# Editing a minibinder against a halobacterial output domain

The binder covers a surface of short helices and loops, where aromatic and aliphatic side chains lie among acidic ones. This surface belongs to the target, a Halobacterial output domain-containing protein from Natrialbaceae.

Target sequence: MNTLINADDSSTAVTSAITADWDADTENTPVYAIVFAVAEAEGVDPVDLPPLYETIDPEALNDLLSSRDDSTVATVEFEYAGYAVTVSGEGTVTVRSDSP

Starting binder, 88 residues: SERVERLLRFYELFKKAREKYPDREELERRLKNLAQALMKPPGFYKKLKEGFKKGEDEEVKEVFEELKKEMSEKDFKEFKELLKKILQ

Modelled complex:
């Protein structure tokens, strides 16, 4: 029962969707959350992933997500290592497999 | 501490990577990715840089003392040199 708390996962049919949290004020940065969530989705060690910096600038990504003002924080979406990665300004990283 | 855990995790990944990617340039490229993920949080990164420059911060000293227990002196020296290179 507890393993099914994460909703009825059969309805999405995408069990490779992984979520992770991030917090810019701690060591759990967006970059950390992305790399480790994608490694988990791929089932490899993070060292086996292509470097994130070849896809998106990690410093720019962390800076964008950690900068806050009165406006609503945007969502960033990109592809990395064959996965669709969505990073919300509210503290969530979602990794979805979209490959055929 | 969380910082010690992060460095130990990086060291474990370094050991795997060294065996998997014998080419030095490729190894360094992949380890830089991990360092950006594991070692660049604010605060600790700053303390590491200061520890290499002016003298050891108490927290950095404790972290390196713990790391020494987990590896040989040769490996520790190699790991410190790698950290210095990729945290620049």
């Amino acid at each position: 029962m507890n393993t099914l708390i994460n909703a009825d996962d059969s309805s999405t049919a995408v069990t490779s969707a992984i979520t992770a949290d991030w917090d810019a004020d701690t060591e759990n940065t967006p970059v950390y959350a992305i790399v480790f969530a994608v490694a988990e989705a791929e089932g490899v060690d993070p060292v086996d992933l292509p470097p994130l910096y070849e896809t998106i600038d990690p410093e720019a990504l962390n800076d964008l997500l950690s900068s806050r003002d009165d406006s609503t924080v945007a969502t960033v979406e990109f592809e990395y290592a064959g996965y669709a990665v969505t990073v919300s300004g509210e503290g969530t990283v979602t990794v979805r497999s979209d490959s055929p | 501490s969380e910082r010690v855990e992060r460095l130990l995790r990086f060291y474990e990944l370094f050991k795997k990577a060294r065996e998997k990617y014998p080419d030095r340039e490729e190894l360094e490229r992949r380890l830089k990715n991990l360092a950006q993920a594991l070692m660049k949080p604010p605060g600790f990164y700053k303390k590491l840089k200061e520890g290499f420059k002016k003298g050891e911060d108490e927290e950095v000293k404790e972290v390196f003392e713990e790391l020494k227990k987990e590896m040989s002196e040769k490996d520790f020296k190699e790991f410190k040199e790698l950290l210095k290179k990729i945290l620049q």

All structures and binding effects here are computed, not measured. Each design edits the best binder so far, called the parent, and is compared with it.

## Arginine 29 to leucine, arginine 30 to proline, leucine 34 to lysine

Is binding better after these edits, or not?

Prediction: It is far worse. In the parent's second helix, Arg29 pairs with target Glu54, Arg30 hydrogen-bonds to the target backbone, and Leu34 rests on target Pro46 and Val47. The design has no reliable pose. Lost bonds, a helix-breaking proline or a buried charge could each contribute.

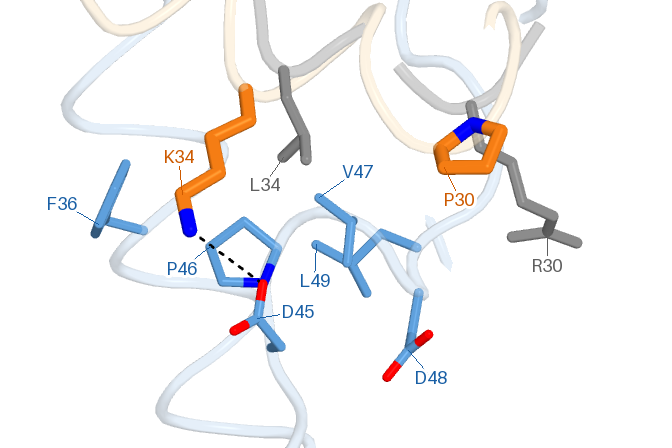
Arginine 30 to proline and leucine 34 to lysine, old side chains gray and new orange, with target residues including Pro46 and Val47 in blue. The close-ups each come from a single predicted structure, whose polar contacts are dashed; only those that persist from model to model count as bonds in the text.

## Arginine 9 to tryptophan

Does binding go down after this edit?

Prediction: Yes, it goes down. Arg9, in the binder's first helix, hydrogen-bonds to target Tyr32 and lies against Phe36. With tryptophan, placement becomes uncertain; a rigid ring may fit less well than a flexible cation.

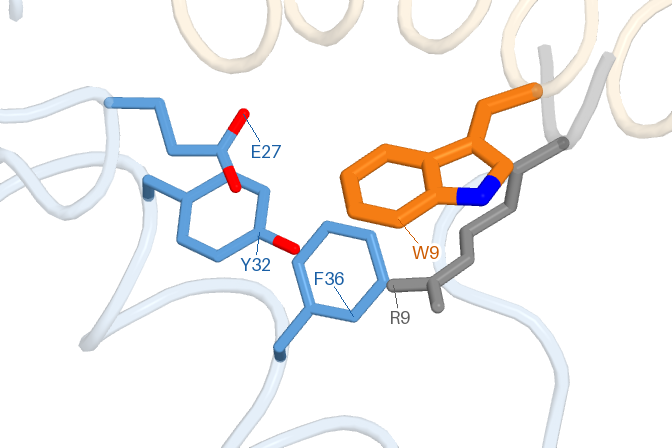
Arginine 9 to tryptophan, beside target Glu27, Tyr32 and Phe36.

## Arginine 6 to leucine

Does this edit improve affinity?

Prediction: No, modelled affinity drops. Binder Arg6 touches target Tyr32 and hydrogen-bonds to the Glu27 backbone. Leucine only grazes Glu27, probably lacking the reach and polarity. Binder Arg9 gains a salt bridge to target Glu27 but leaves Phe36.

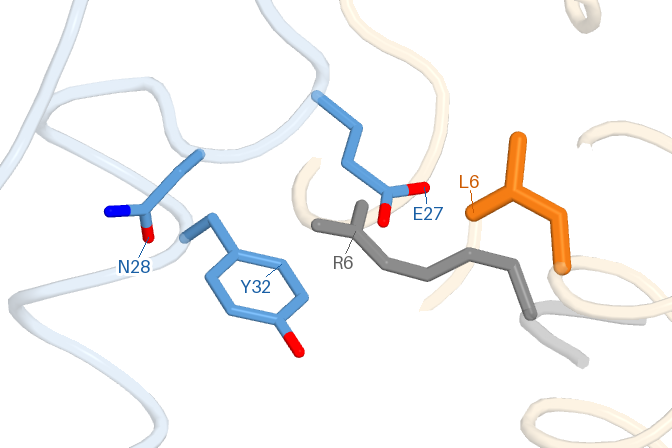
Arginine 6 to leucine, beside target Glu27 and Tyr32.

## Arginine 3 to tyrosine, leucine 34 to tyrosine

In which direction, if any, does binding move?

Prediction: Downward. Binder Arg3 hardly reaches the target, whereas Leu34 sits against target Pro46 and Val47. Tyrosine might crowd that spot, but the pose is uncertain and neither edit is isolated.

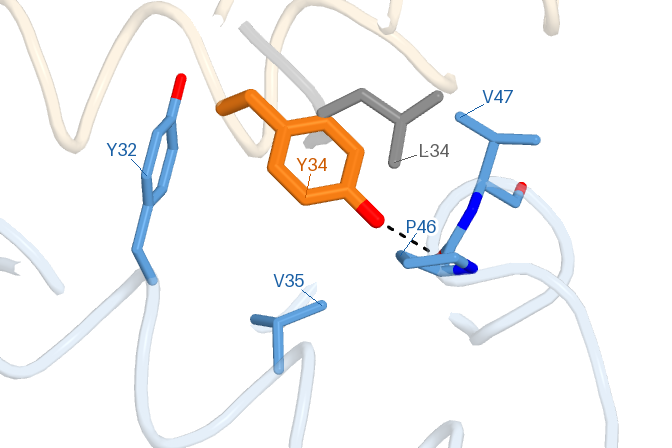
Leucine 34 to tyrosine, beside target Pro46 and Val47.

## Glutamate 2 to aspartate, arginine 3 to valine, lysine 20 to methionine

Would these edits be a step backward?

Prediction: Yes, computed binding worsens. Binder positions 2 and 3 lose touch with target Glu27, and methionine cannot keep Lys20's salt bridge to target Asp48. Packing also thins along the first helix, so the cost may be shared.

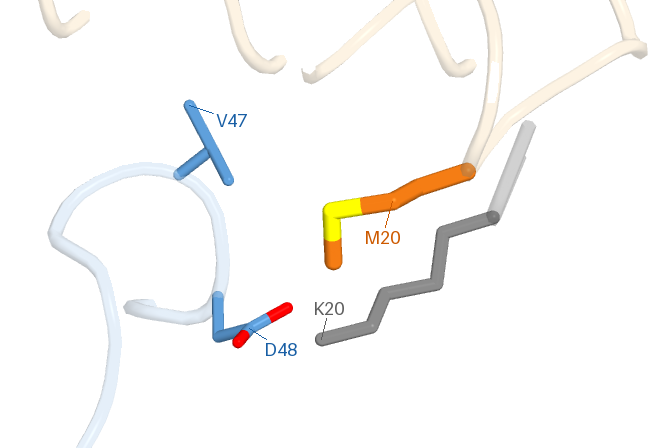
Lysine 20 to methionine, beside target Val47 and Asp48.

## Glutamate 2 to tyrosine, leucine 34 to methionine, leucine 38 to isoleucine

Is binding better with this combination?

Prediction: No, it is worse. The parent's Leu34 covers target Pro46 and Val47, and its Leu38 meets target Tyr32 and Phe36. Both replacements are hydrophobic, yet no dependable pose emerges. Shape may matter, though the new tyrosine could also be responsible.

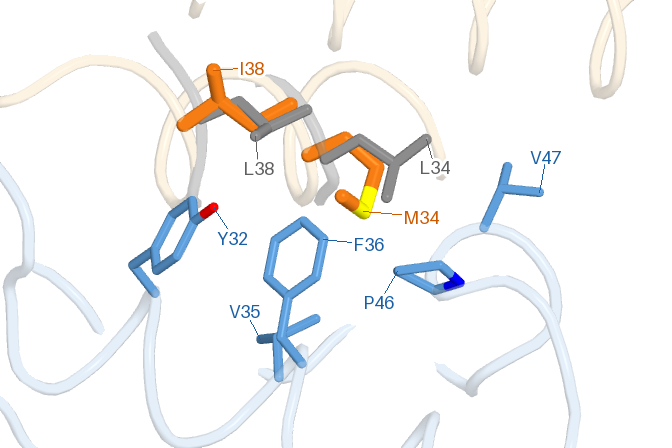
Leucine 34 to methionine and leucine 38 to isoleucine, beside target Tyr32, Phe36 and Pro46.

## Alanine 37 to aspartate

Does binding fall after this edit?

Prediction: No, it rises instead. Ala37, in the binder's second helix, touches target Val35. With aspartate the pose shifts, and the new side chain hydrogen-bonds to the backbone of target Leu52 and Tyr53. Backbone amides suit a carboxylate, which plausibly explains the gain. Binder Lys20 also gains a salt bridge to target Asp45. This design becomes the parent.

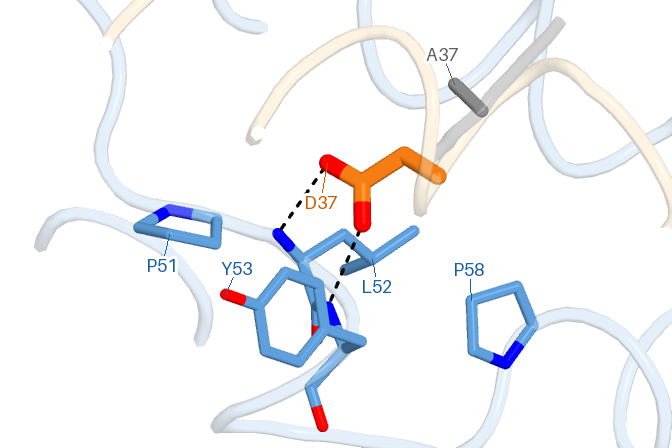
Alanine 37 to aspartate, with the old binder laid onto the new pose, beside target Leu52 and Tyr53.

## Arginine 6 to lysine, tyrosine 21 to phenylalanine, leucine 38 to serine

Do these edits improve affinity?

Prediction: No, expected affinity drops sharply. Phenylalanine lacks the hydroxyl that links binder Tyr21 to target Asp48, and serine offers little to replace Leu38 against target Tyr32. Without a trustworthy pose, these remain possible causes.

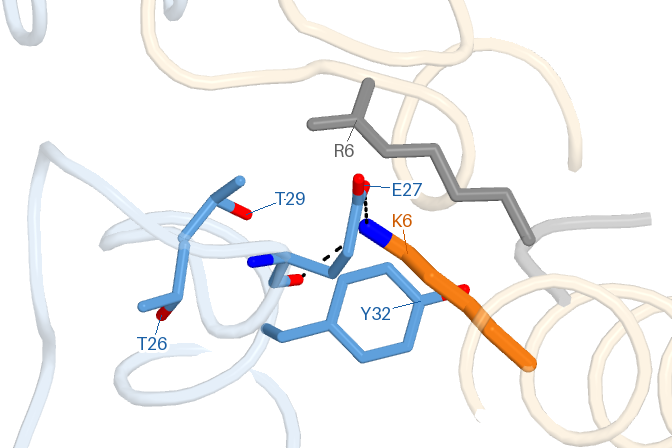
Arginine 6 to lysine, beside target Glu27 and Tyr32.

## Asparagine 33 to leucine, leucine 38 to glutamine

Which way, if any, does binding change?

Prediction: Steeply downward. Leucine cannot reproduce binder Asn33's hydrogen bond to target Tyr53, and glutamine makes the contact with target Tyr32 polar. Either may explain why the design finds no convincing placement.

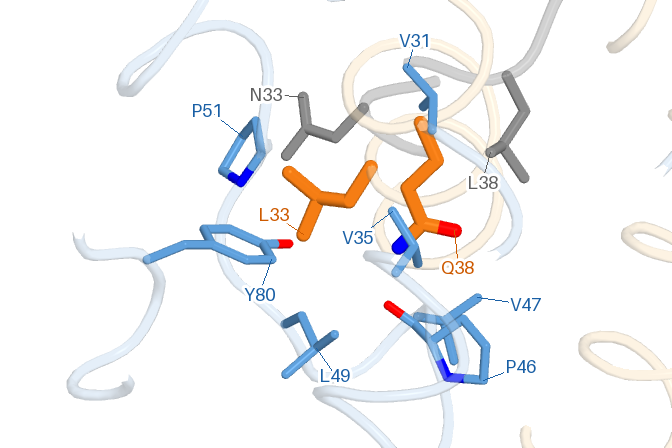
Asparagine 33 to leucine and leucine 38 to glutamine, laid onto the parent's pose, beside target Val35 and Pro51.

## Arginine 6 to methionine, lysine 20 to arginine, leucine 38 to asparagine

Would this combination set the binder back?

Prediction: Yes, modelled binding worsens greatly. The pose is unresolved. Binder position 20 keeps its charge, but position 6 loses one beside target Glu27, and position 38 again turns polar, a recurring suspect.

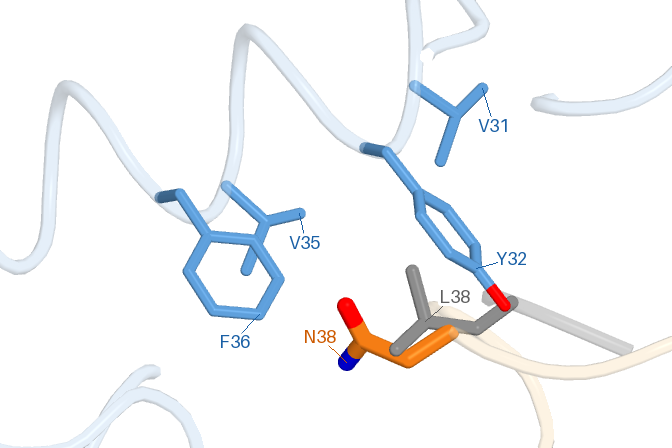
Leucine 38 to asparagine, beside target Tyr32 and Val35.

## Arginine 9 to lysine, proline 41 to asparagine

Is binding better after this pair, or not?

Prediction: Not better; about unchanged. Binder position 9 trades packing on target Tyr32 for a salt bridge with Glu27, perhaps an even exchange. Loop position 41 has little contact to lose. The parent stays.

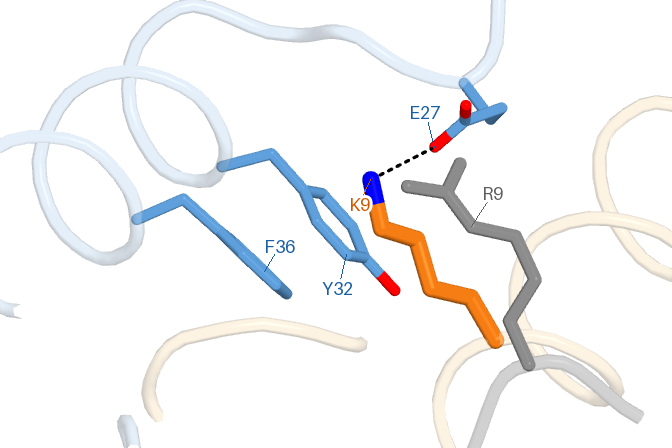
Arginine 9 to lysine, beside target Glu27 and Tyr32.

## Glutamate 2 to arginine, lysine 54 to glycine

Does binding go down with these edits?

Prediction: No, it goes up. Binder Glu2 merely brushes target Glu27, whereas arginine lies against target Asp25 and hydrogen-bonds to its backbone. A cation plausibly suits this acidic loop. Binder position 54 makes no lasting contact either way, though an indirect effect is possible. Both edits carry forward.

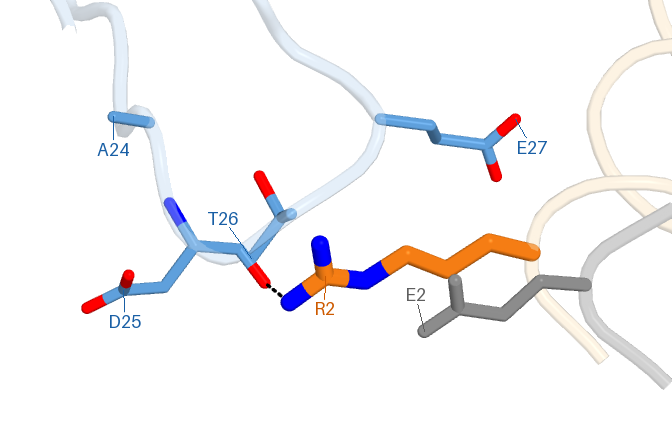
Glutamate 2 to arginine, beside target Asp25 and Glu27.

## Arginine 9 to phenylalanine, glutamine 36 to tryptophan

Does this pair improve affinity?

Prediction: No, computed affinity drops. Binder Phe9 meets target Tyr32 and Phe36, while Trp36 touches target Tyr53 without glutamine's hydrogen bond. Binder Leu34 also leaves target Val47. Aromatic packing apparently fails to repay these losses.

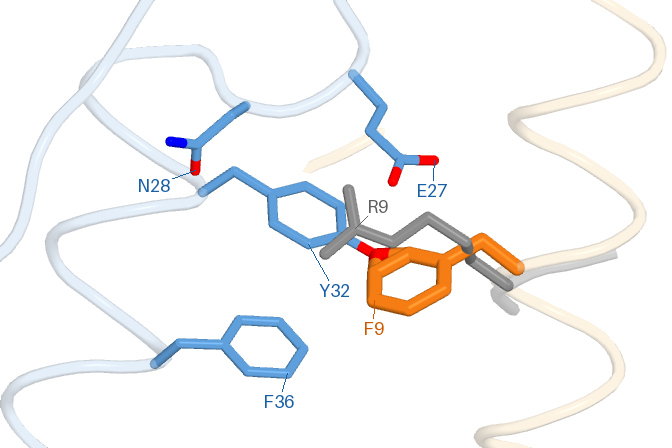
Arginine 9 to phenylalanine, beside target Tyr32 and Phe36.

## Glutamate 5 to arginine, leucine 8 to lysine

What is the direction of any change in binding?

Prediction: There is essentially none. Binder Arg5 adds a salt bridge to target Glu27, and position 8 stays off the interface. The contacts do not explain why no gain follows. Neither edit is kept.

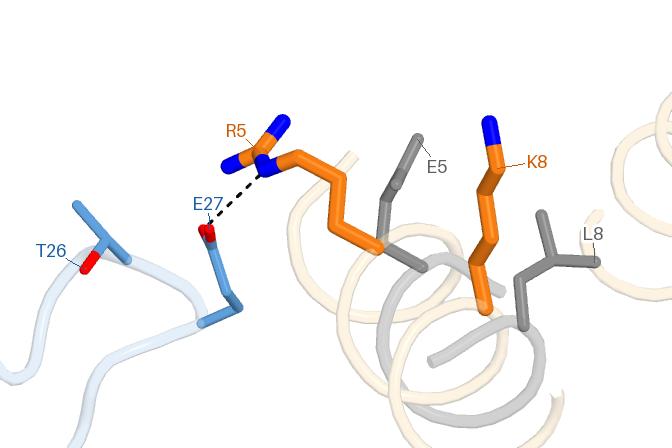
Glutamate 5 to arginine and leucine 8 to lysine, with target Thr26 and Glu27.

## Glutamate 5 to tyrosine, tyrosine 21 to asparagine, leucine 38 to tryptophan

Would this design be a step backward?

Prediction: Yes, a large one. The parent's Leu38 nestles against target Tyr32 and Val35, where tryptophan may be too bulky. Binder Tyr21's hydrogen bond to target Asp48 may also go, but the design cannot be placed reliably.

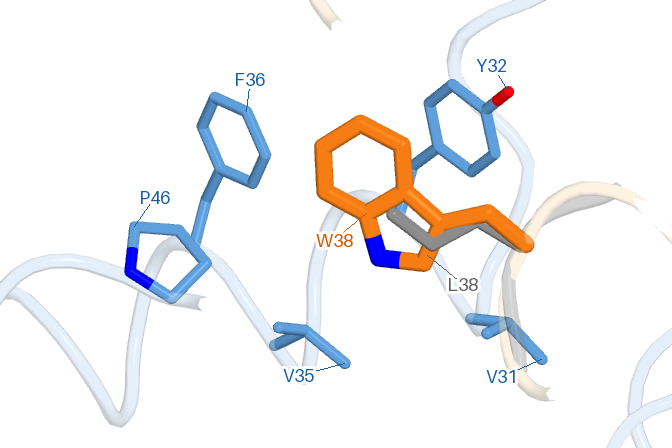
Leucine 38 to tryptophan, beside target Tyr32 and Val35.

## Glutamine 36 to arginine, lysine 40 to alanine, proline 42 to glycine

Is binding better after these edits?

Prediction: Far better, yes. Binder Arg36 stays against target Tyr53, without the earlier hydrogen bond. Ala40 settles onto target Pro58 and Glu59, where lysine only skims Glu59. The binder's unedited Pro41 now reaches target Thr29, Val31 and Asn62. A smaller side chain and a flexible glycine may let the loop approach, although no edit is isolated. All three carry forward.

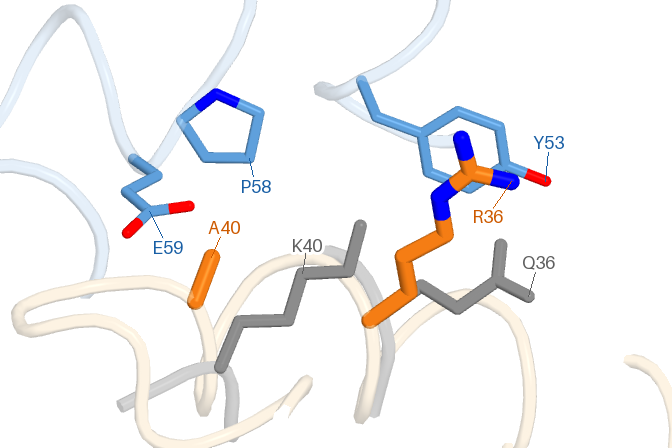
Glutamine 36 to arginine and lysine 40 to alanine, beside target Tyr53, Pro58 and Glu59.

## Asparagine 33 to proline, aspartate 37 to alanine, proline 41 to glutamate

Does affinity improve with this combination?

Prediction: No, expected affinity is roughly steady. Binder Pro33 keeps its packing on target Pro51 and Tyr53, but positions 33 and 37 lose their hydrogen bonds, and Glu41 retains only target Thr29. New hydrogen bonds from binder Arg6 and Arg9 may compensate. The parent stays.

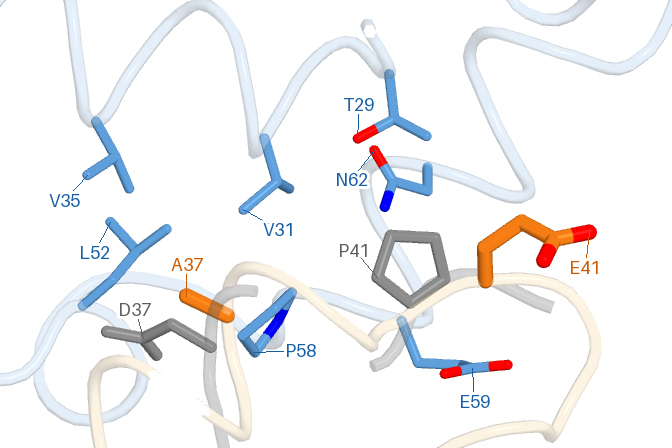
Aspartate 37 to alanine and proline 41 to glutamate, beside target Thr29, Val31 and Leu52.

## The resulting binder

The best design is predicted to bind far better than the start. It carries glutamate 2 to arginine, glutamine 36 to arginine, alanine 37 to aspartate, lysine 40 to alanine, proline 42 to glycine and lysine 54 to glycine.

Final sequence: SRRVERLLRFYELFKKAREKYPDREELERRLKNLARDLMAPGGFYKKLKEGFKGGEDEEVKEVFEELKKEMSEKDFKEFKELLKKILQ

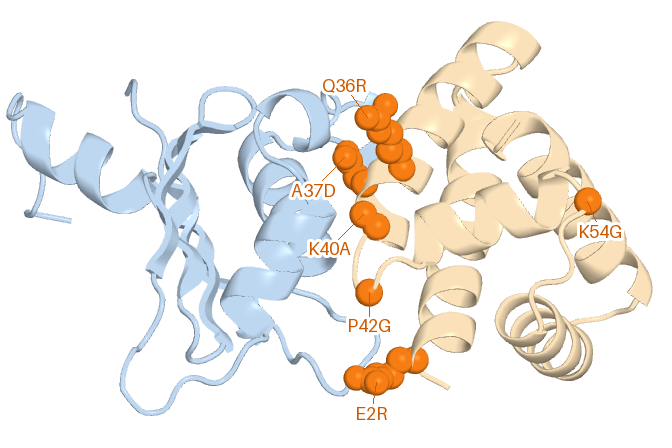
The final complex, target pale blue and binder pale orange, with changed side chains as orange spheres.

## What this target wants

Along the binder's first helix, the predictions favor long cations: Arg2, Arg6 and arginine or lysine at 9 near target Asp25 and Glu27, with Lys16 and Lys20 facing target Asp45 and Asp48.

In the second helix, they favor Leu34 against target Pro46 and Val47, and Leu38 against target Tyr32 and Val35. Every design replacing either leucine fares worse, though always alongside other edits. Binder Asp37 helps, probably through bonds to the target backbone, but one combination does without it. Small residues at binder positions 40 and 42, flanking Pro41, are favored together with Arg36.

The predictions discourage aromatics at binder position 9, leucine at 6, and polar or oversized replacements for the two central leucines.